# Editing a nanobody against a bacterial hemerythrin-like protein

A helical leucine stood out at the binding site of this bacterial hemerythrin-like domain-containing protein: CDR1, CDR3 and the framework of the starting nanobody all met it. Every structure and binding outcome described here was computed, and none was measured.

Target sequence: MALKWKEQYSTGVWWQDKQHKELFDRLGMLLDALEHSRVREDISTLFEYLESYAIRHFSSEEASMERTGYSGRRAHSGEHRRFLQELAALKSEFEEAATLALIIKVQRQLAEWFVSHIGNMDKSLGAFLRAQEAKHEAVVNC

Starting nanobody: QVQLVESGGGLVQAGGSLRLSCAASGSISSIKNAAWYRQAPGKQRELVAAIIDGDRLLYADSVKGRFTLSRDNAKNTVYLQMNSLKPEDTAVYYCNVIDDGEYWGQGTQVTVSS

The predicted pose of the binder on its target:
Amino acid sequence: MALKWKEQYSTGVWWQDKQHKELFDRLGMLLDALEHSRVREDISTLFEYLESYAIRHFSSEEASMERTGYSGRRAHSGEHRRFLQELAALKSEFEEAATLALIIKVQRQLAEWFVSHIGNMDKSLGAFLRAQEAKHEAVVNC
Amino acid sequence: QVQLVESGGGLVQAGGSLRLSCAASGSISSIKNAAWYRQAPGKQRELVAAIIDGDRLLYADSVKGRFTLSRDNAKNTVYLQMNSLKPEDTAVYYCNVIDDGEYWGQGTQVTVSS
């Protein structure tokens, strides 16, 4: 089951969708490199690229939640911190050894988690943000 | 919960073949994630071959084309067919299965003489 973007993952918020797609691409590249025994330096670079982009993406969502007063901010941000902690732990595990266990953990704890995170939390945030924009446009046009 | 029993190791001349078996018993319905590792004296244990989610196969470059991982779900057994063996393949070979937990065999010695 290769990790691929599907339209059902869309939140309807263009920057969320763009950033989610980029994260899917980076997760897919990491899994592919692990499964094809690519050079260790290449895989380490992929871990770093994924980590940098996840931080950037989560910061965008968290800034949006803070700016709008989104009531789910604390729980949502907690999930973001957990992901980054798991990613750092798996990167560190890879530095010691490339194993089947690591590949399975990347698949389950990062890739599958991200799909679930979109469905459980990012779509709720997306719906809230879309409602806030519609409300703003109504006020400005009156 | 799950026990792994390895067999099929031994002494063989270079160019020969061996087939390793790893039989899983206990509370396991099928083997979807399994691997073979090897460790030569004084070296780190290395991944040799793996099956991921029951269908994706991975082989170390040093064994590609010579080793074949397969499984028999009816017997809950994973095999490593090792052909064209070289002295560099001499190591203890370990079976690894990941289900709800992670399980390891005790290891089986493979010795390839020149």
């Amino acid at each position: 089951m290769a990790l691929k973007w599907k339209e059902q993952y869309s939140t309807g918020v263009w920057w969320q969708d763009k950033q989610h797609k980029e994260l899917f691409d980076r997760l897919g590249m990491l899994l592919d490199a692990l499964e094809h025994s690519r050079v260790r330096e290449d895989i380490s670079t992929l871990f770093e690229y994924l980590e940098s982009y996840a931080i950037r993406h989560f910061s965008s969502e968290e800034a949006s939640m803070e700016r709008t007063g989104y009531s789910g901010r604390r729980a949502h941000s907690g999930e973001h911190r957990r992901f980054l902690q798991e990613l750092a732990a798996l990167k560190s595990e890879f530095e010691e050894a490339a194993t089947l266990a690591l590949i399975i953990k990347v698949q389950r704890q990062l890739a599958e988690w991200f799909v679930s995170h979109i469905g459980n939390m990012d779509k709720s945030l997306g719906a809230f943000l879309r409602a806030q924009e519609a409300k703003h446009e109504a006020v400005v046009n009156c | 919960q799950v026990q792994l029993v390895e067999s099929g190791g031994g002494l063989v001349q270079a160019g020969g073949s061996l087939r390793l078996s790893c039989a899983a018993s206990g509370s396991i319905s099928s083997i979807k994630n399994a691997a073979w590792y090897r460790q030569a004296p004084g070296k780190q244990r290395e991944l040799v071959a793996a099956i991921i989610d029951g269908d994706r196969l991975l082989y170390a470059d040093s064994v590609k084309g010579r080793f074949t991982l397969s499984r028999d779900n009816a017997k809950n057994t994973v095999y490593l067919q090792m052909n064209s063996l070289k002295p560099e393949d001499t190591a203890v070979y370990y079976c690894n299965v990941i289900d709800d937990g992670e399980y390891w065999g005790q290891g089986t010695q493979v010795t390839v003489s020149s």

Numbering runs sequentially along each chain, with no antibody scheme. Target residues are labelled as such, and all others belong to the binder.

That leucine, target L100, lay against A35 and I98, while its backbone hydrogen-bonded to Y37. N33 rested on target I104, and I52, R56 and L58 of CDR2 gathered around target E35. This starting design served as the current lead.

## N33→M + L58→E + I98→V

N33 had touched target I104, L58 target E35, and I98 target L100 and A101. Under these edits, predicted affinity fell sharply. No reliable pose emerged. A glutamate beside target E35 may have been repelled, and the shorter valine may have covered less nonpolar surface.

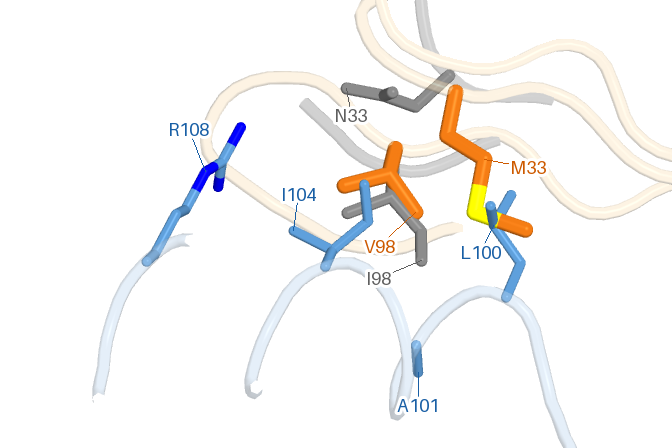
N33→M and I98→V laid onto the earlier pose near target L100, A101 and I104, with old side chains gray, new ones orange and target residues blue. Here and below, any dashes link polar atoms that lie close in one sampled model; some don't hold up in repeat predictions, and the text doesn't count them.

## A35→G + D53→S + L58→Y

A35 had rested on target L100 and L58 on target E35, while D53 hydrogen-bonded to target Q107. Per the model, this variant probably lowered affinity a great deal. S53 kept the bond and Y58 added one to target S37, but G35 only grazed target L100, and R56 lost its bond to target Q107. Removing alanine's methyl group may have cost more than the new polar contact repaid.

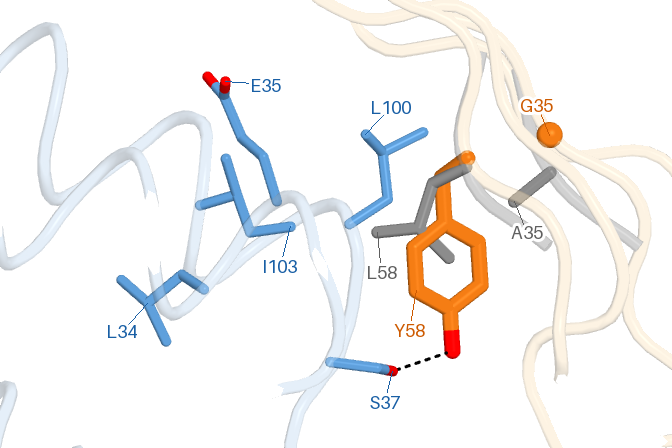
L58→Y and A35→G with target E35, S37 and L100.

## A50→G + D53→K + E102→D

A50 in CDR2 and E102 in CDR3 had only brushed target L100 and A101, respectively, and D53 had bonded to target Q107. Compared with the current lead, this variant was predicted to enhance affinity, and all three edits were carried forward.

K53 formed a salt bridge with target E112, while G50 and D102 made no lasting contact. R56 traded its bond to target Q107 for one to the backbone of target M1, and D61 gained a salt bridge with target R38. Swapping a negative charge for a positive one near a glutamate plausibly helped, though the wider rearrangement could have mattered as much.

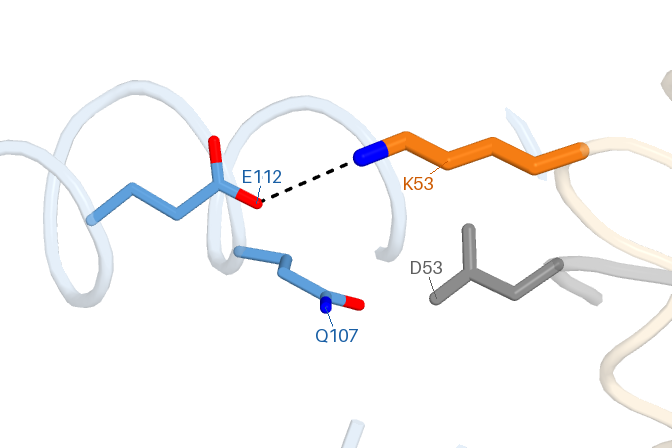
D53→K with target Q107 and E112.

## I51→L + I52→P + L58→Q

In CDR2 of the current lead, I51 skimmed target L100, I52 lay on target L100 and I104, and L58 met target E35 and I103. The prediction came back far worse, with no dependable pose. Proline may have distorted the backbone, while glutamine put a polar group where leucine had supplied nonpolar contact.

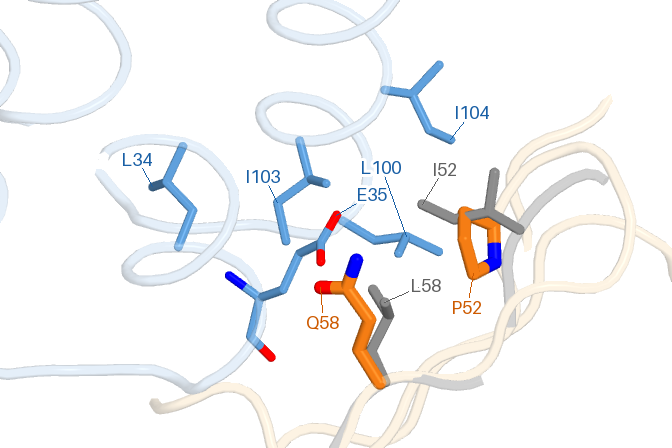
I52→P and L58→Q laid onto the earlier pose near target E35, L100, I103 and I104.

## I52→T + R56→S + Y59→L

I52 had covered target L100 and I104, R56 had held target M1 and E35, and Y59 had grazed target E35 and H36. This variant was expected to bind much less tightly than the current lead. T52 scarcely reached target L100, S56 scarcely reached target E35, and L59 had no stable partner. The shorter side chains probably gave up nonpolar packing and a salt bridge together.

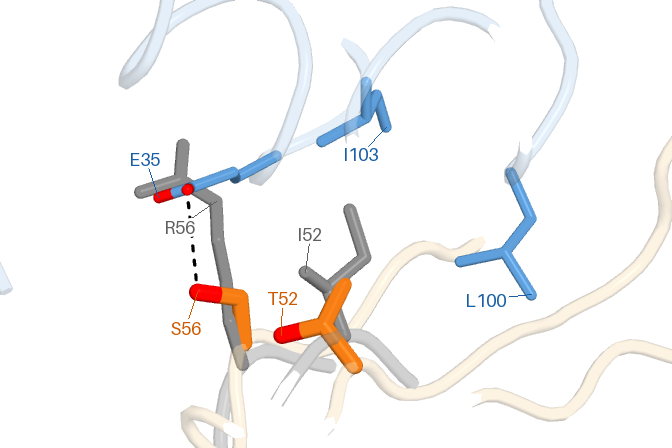
R56→S and I52→T near target E35, L100 and I103, with the old binder laid onto the new pose.

## N33→F + K53→Y + R56→Y

N33 had touched target I104, while K53 and R56 had formed salt bridges with target E112 and E35. Under these aromatic edits, modelled affinity held roughly steady, and the current lead stayed.

F33 still met target I104, and Y56 hydrogen-bonded to target E35 and the backbone of target M1. Y53 made only glancing contacts, and L58 slipped off target I103. Tyrosine apparently did much of the arginine's job, and neither salt bridge seemed indispensable.

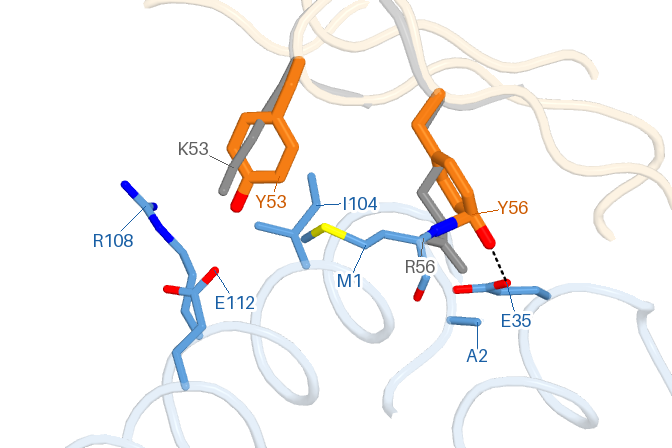
R56→Y and K53→Y with target M1, E35 and E112.

## A35→G + K53→A + L58→Y

A35 had contacted target L100, K53 target E112, and L58 target E35 and I103. Per the model, these edits probably cut affinity severely, and the binder could not be placed with confidence. Since the K53 salt bridge had just proved replaceable, suspicion fell on A35→G + L58→Y, a pair shared with an earlier large loss.

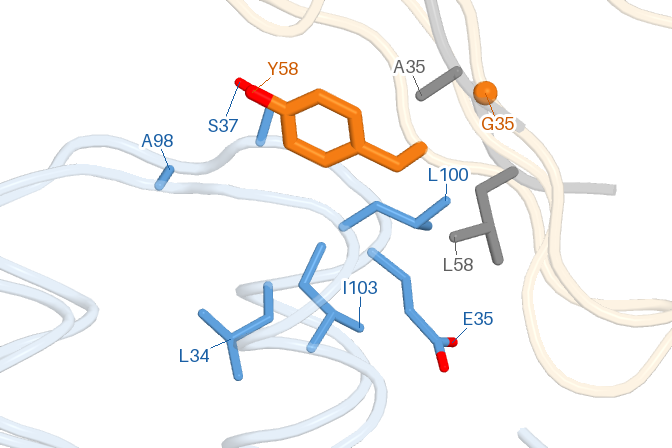
L58→Y and A35→G with target E35, L100 and I103.

## K53→P + R56→L + L58→F

K53 had paired with target E112, R56 had engaged target M1 and E35, and L58 had lain across target E35 and I103. The variant was predicted to roughly preserve the current lead's affinity and was not adopted.

Both salt bridges disappeared, as did I52's packing against target L100 and I104. However, L56 stayed on target M1, and F58 spread over target E35, L100 and I103. In the framework, Q44 bonded to target E96 and L47 reached target A98. These gains may have offset the losses.

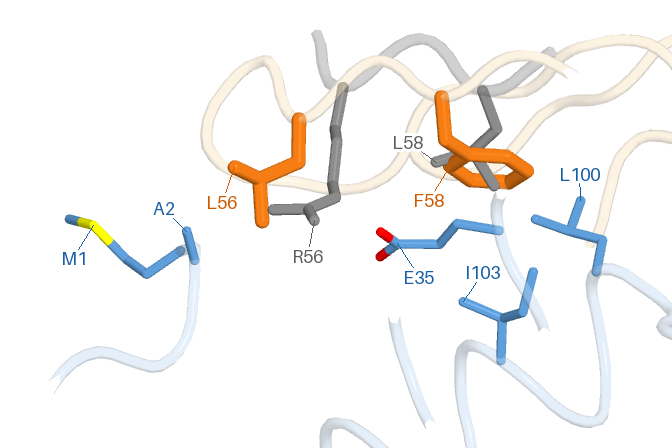
L58→F and R56→L with target M1, E35, L100 and I103.

## A35→V + I52→F + L58→D

A35 and I52 had both pressed against target L100, and L58 had sat beside target E35. Against the current lead, the computed result was far worse. No trustworthy pose was found. Two larger side chains may have crowded the target leucine, and aspartate may have repelled the target glutamate.

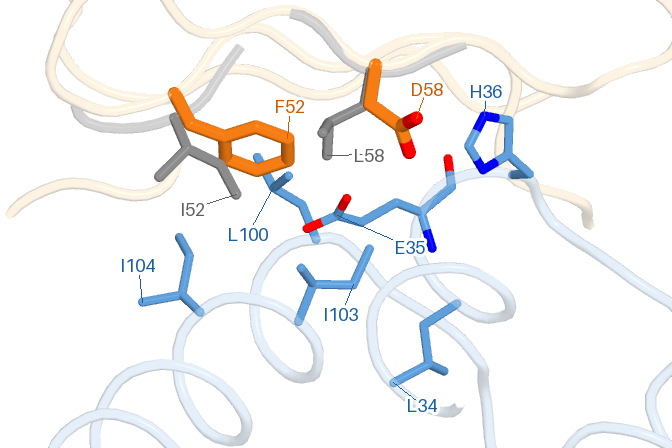
I52→F and L58→D laid onto the earlier pose near target E35, L100 and I104.

## A35→G + G50→A + L58→Y

A35 had met target L100, G50 had lacked a lasting contact, and L58 had touched target E35 and I103. This variant was expected to bind far less tightly than the current lead. Its pose was uncertain. A35→G + L58→Y had now fared badly with three different companion edits, which implicated the pair without separating its members.

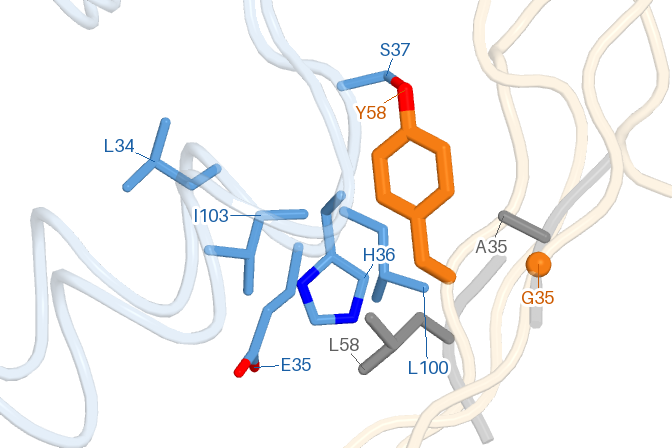
L58→Y and A35→G with target E35, S37, L100 and I103.

## A35→Q + I51→T + I52→T

All three old residues had bordered target L100, I51 only lightly, and I52 had also reached target I104. Under these edits, predicted affinity dropped steeply. No convincing complex formed, perhaps because polar side chains pay to shed water and find no hydrogen-bond partners on leucine or isoleucine side chains.

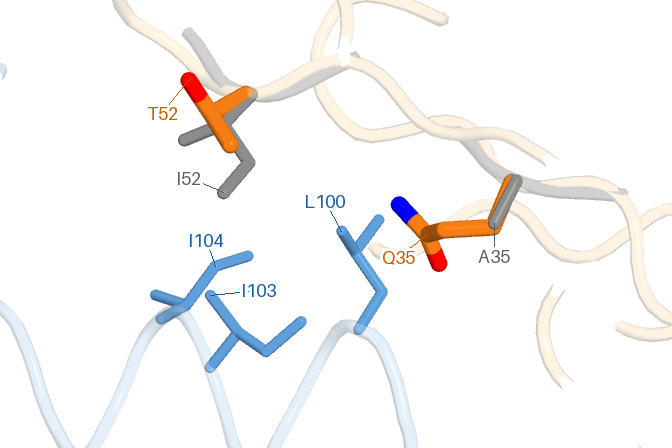
I52→T and A35→Q laid onto the earlier pose near target L100, I103 and I104.

## I51→W + I52→R + L58→I

I51 had brushed target L100, I52 had covered target L100 and I104, and L58 had met target E35 and I103. Per the model, this set probably weakened binding greatly. The pose was unresolved. Arginine's charge would suit the nonpolar patch poorly, and bulky tryptophan may have disturbed CDR2 itself.

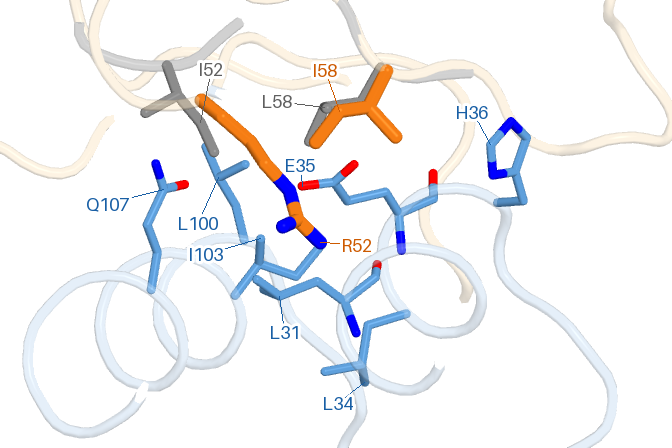
I52→R and L58→I laid onto the earlier pose near target E35, L100 and I103.

## N33→G + L58→I + I98→R

N33 had rested on target I104, L58 on target E35 and I103, and I98 on target L100 and A101. Compared with the current lead, the variant was predicted to reduce affinity heavily. It had no reliable placement. Possible causes were the missing side chain at 33 and a long, charged one facing nonpolar surface at 98.

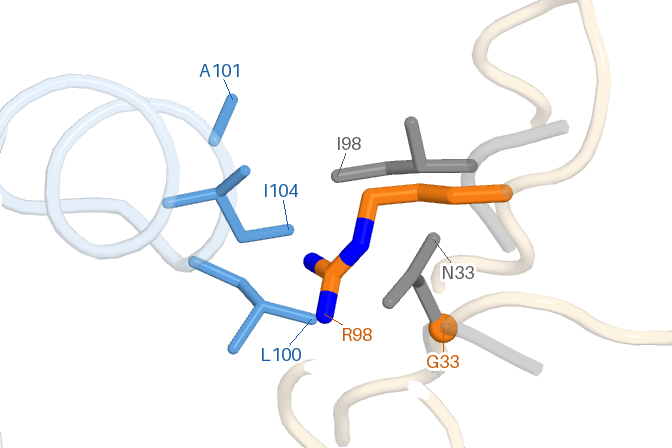
I98→R and N33→G laid onto the earlier pose near target L100, A101 and I104.

## I52→L + K53→I + Y59→R

I52 had contacted target L100 and I104, K53 had paired with target E112, and Y59 had skimmed target E35 and H36. The prediction came back about equivalent, so the current lead stayed.

L52 kept both contacts, suggesting that a similar aliphatic side chain could serve there. I53 had no steady partner and L58 lost target I103, but R59 made a backbone-to-backbone hydrogen bond with target E35, and L47 reached target L100. Gains and losses seemingly balanced.

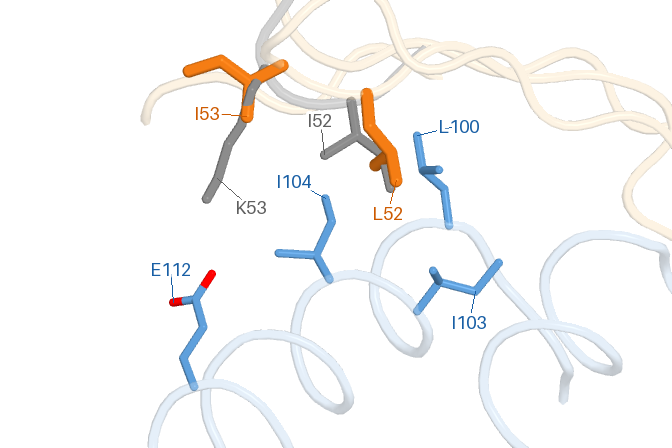
I52→L and K53→I with target L100, I104 and E112.

## A35→Q + R56→V + L58→Y

A35 had touched target L100, R56 target M1 and E35, and L58 target E35 and I103. This variant was expected to bind much more weakly than the current lead. No pose was firm enough to interpret. Glutamine may have overfilled alanine's space, and valine could not reproduce arginine's polar side-chain contacts.

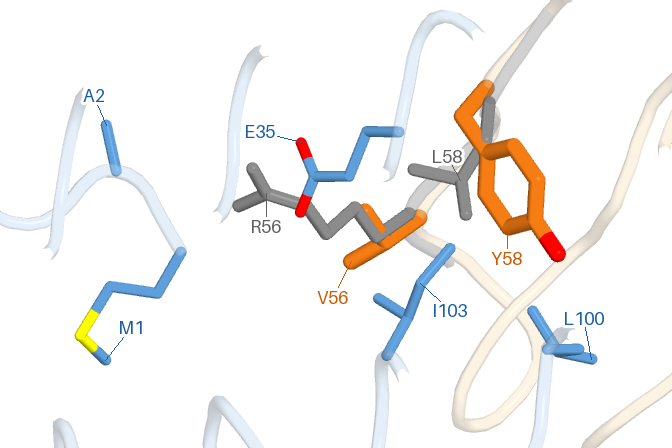
L58→Y and R56→V laid onto the earlier pose near target M1, E35 and I103.

## S30→N + L58→I + D102→E

S30 in CDR1 and D102 in CDR3 had made no steady contact, while L58 had met target E35 and I103. Under these edits, predicted affinity went up, and the variant became the current lead.

N30 stayed clear of the target, I58 kept only target E35, and the restored E102 grazed target A101. These contacts did not explain the gain. The result did suggest that the earlier losses involving L58→I owed more to its companion edits.

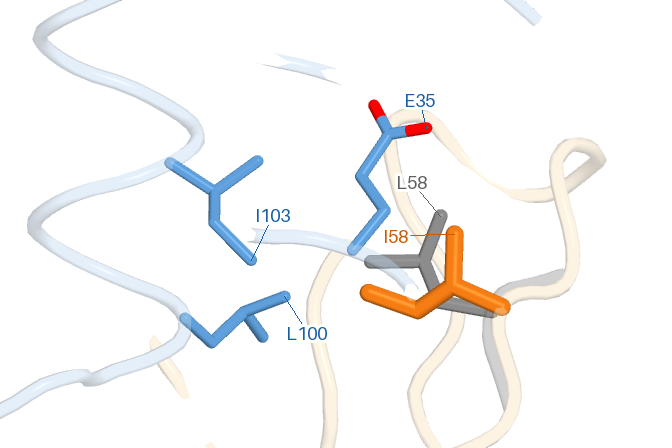
L58→I with target E35, L100 and I103.

## N33→L + R56→N + I98→L

N33 had lain on target I104, R56 had held target M1 and E35, and I98 had covered target L100 and A101. Per the model, these edits probably lowered affinity drastically, and no credible pose remained. Asparagine lacked arginine's reach and charge, and leucine's different branching may have fitted poorly at 98.

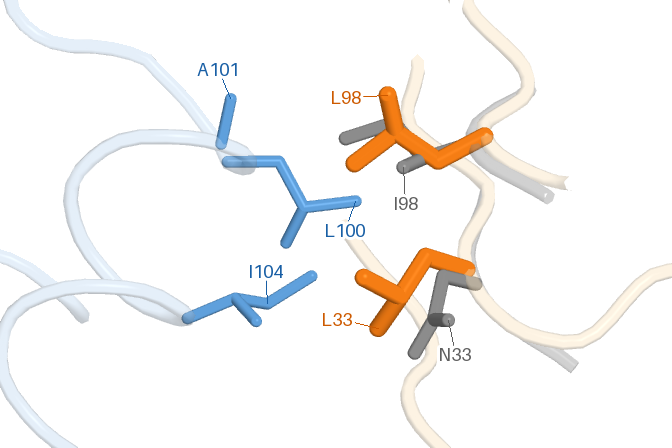
I98→L and N33→L laid onto the earlier pose near target L100, A101 and I104.

## The resulting design: S30→N + A50→G + D53→K + L58→I

The best design overall came from S30→N + L58→I + D102→E, built on A50→G + D53→K + E102→D. Position 102 had returned to glutamate, leaving four net edits. The design was predicted to bind better than the start, with a confidently modelled interface.

Final nanobody: QVQLVESGGGLVQAGGSLRLSCAASGSISNIKNAAWYRQAPGKQRELVAGIIKGDRLIYADSVKGRFTLSRDNAKNTVYLQMNSLKPEDTAVYYCNVIDDGEYWGQGTQVTVSS

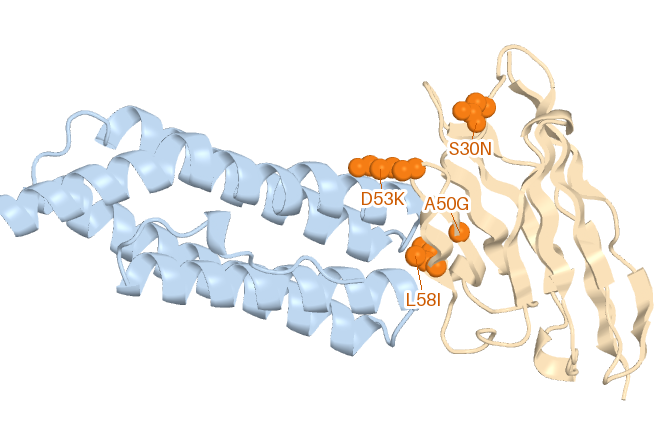
The whole final complex, with the target pale blue, the binder pale orange and side chains that differ from the start as orange spheres.

## What this target wants from a binder

The predictions favored a close, nonpolar fit around target L100, A101 and I104: alanine at 35, isoleucine or leucine at 52, and isoleucine at 98. Y37 bonded to the backbone of target L100 but was never varied. Because edits always came in threes, each positional preference remained an inference. Every edit at 98, for example, came with one at 33, where asparagine or phenylalanine could each lie against target I104.

Beside target E35, the predictions favored a hydrophobic residue at 58, with isoleucine in the best design and leucine or phenylalanine also workable. That design also paired K53 with target E112, R56 with target E35, and the unedited D61 with target R38. The charges at 53 and 56 appeared replaceable when other contacts compensated, with tyrosine or leucine at 56 still reaching target M1.

The choices to avoid were those that accompanied large predicted losses: any replacement of A35 or I98; proline, polar, charged or aromatic residues at 52; short side chains at 56; and acids, glutamine or tyrosine at 58, although that tyrosine was only ever tried alongside an edit at 35.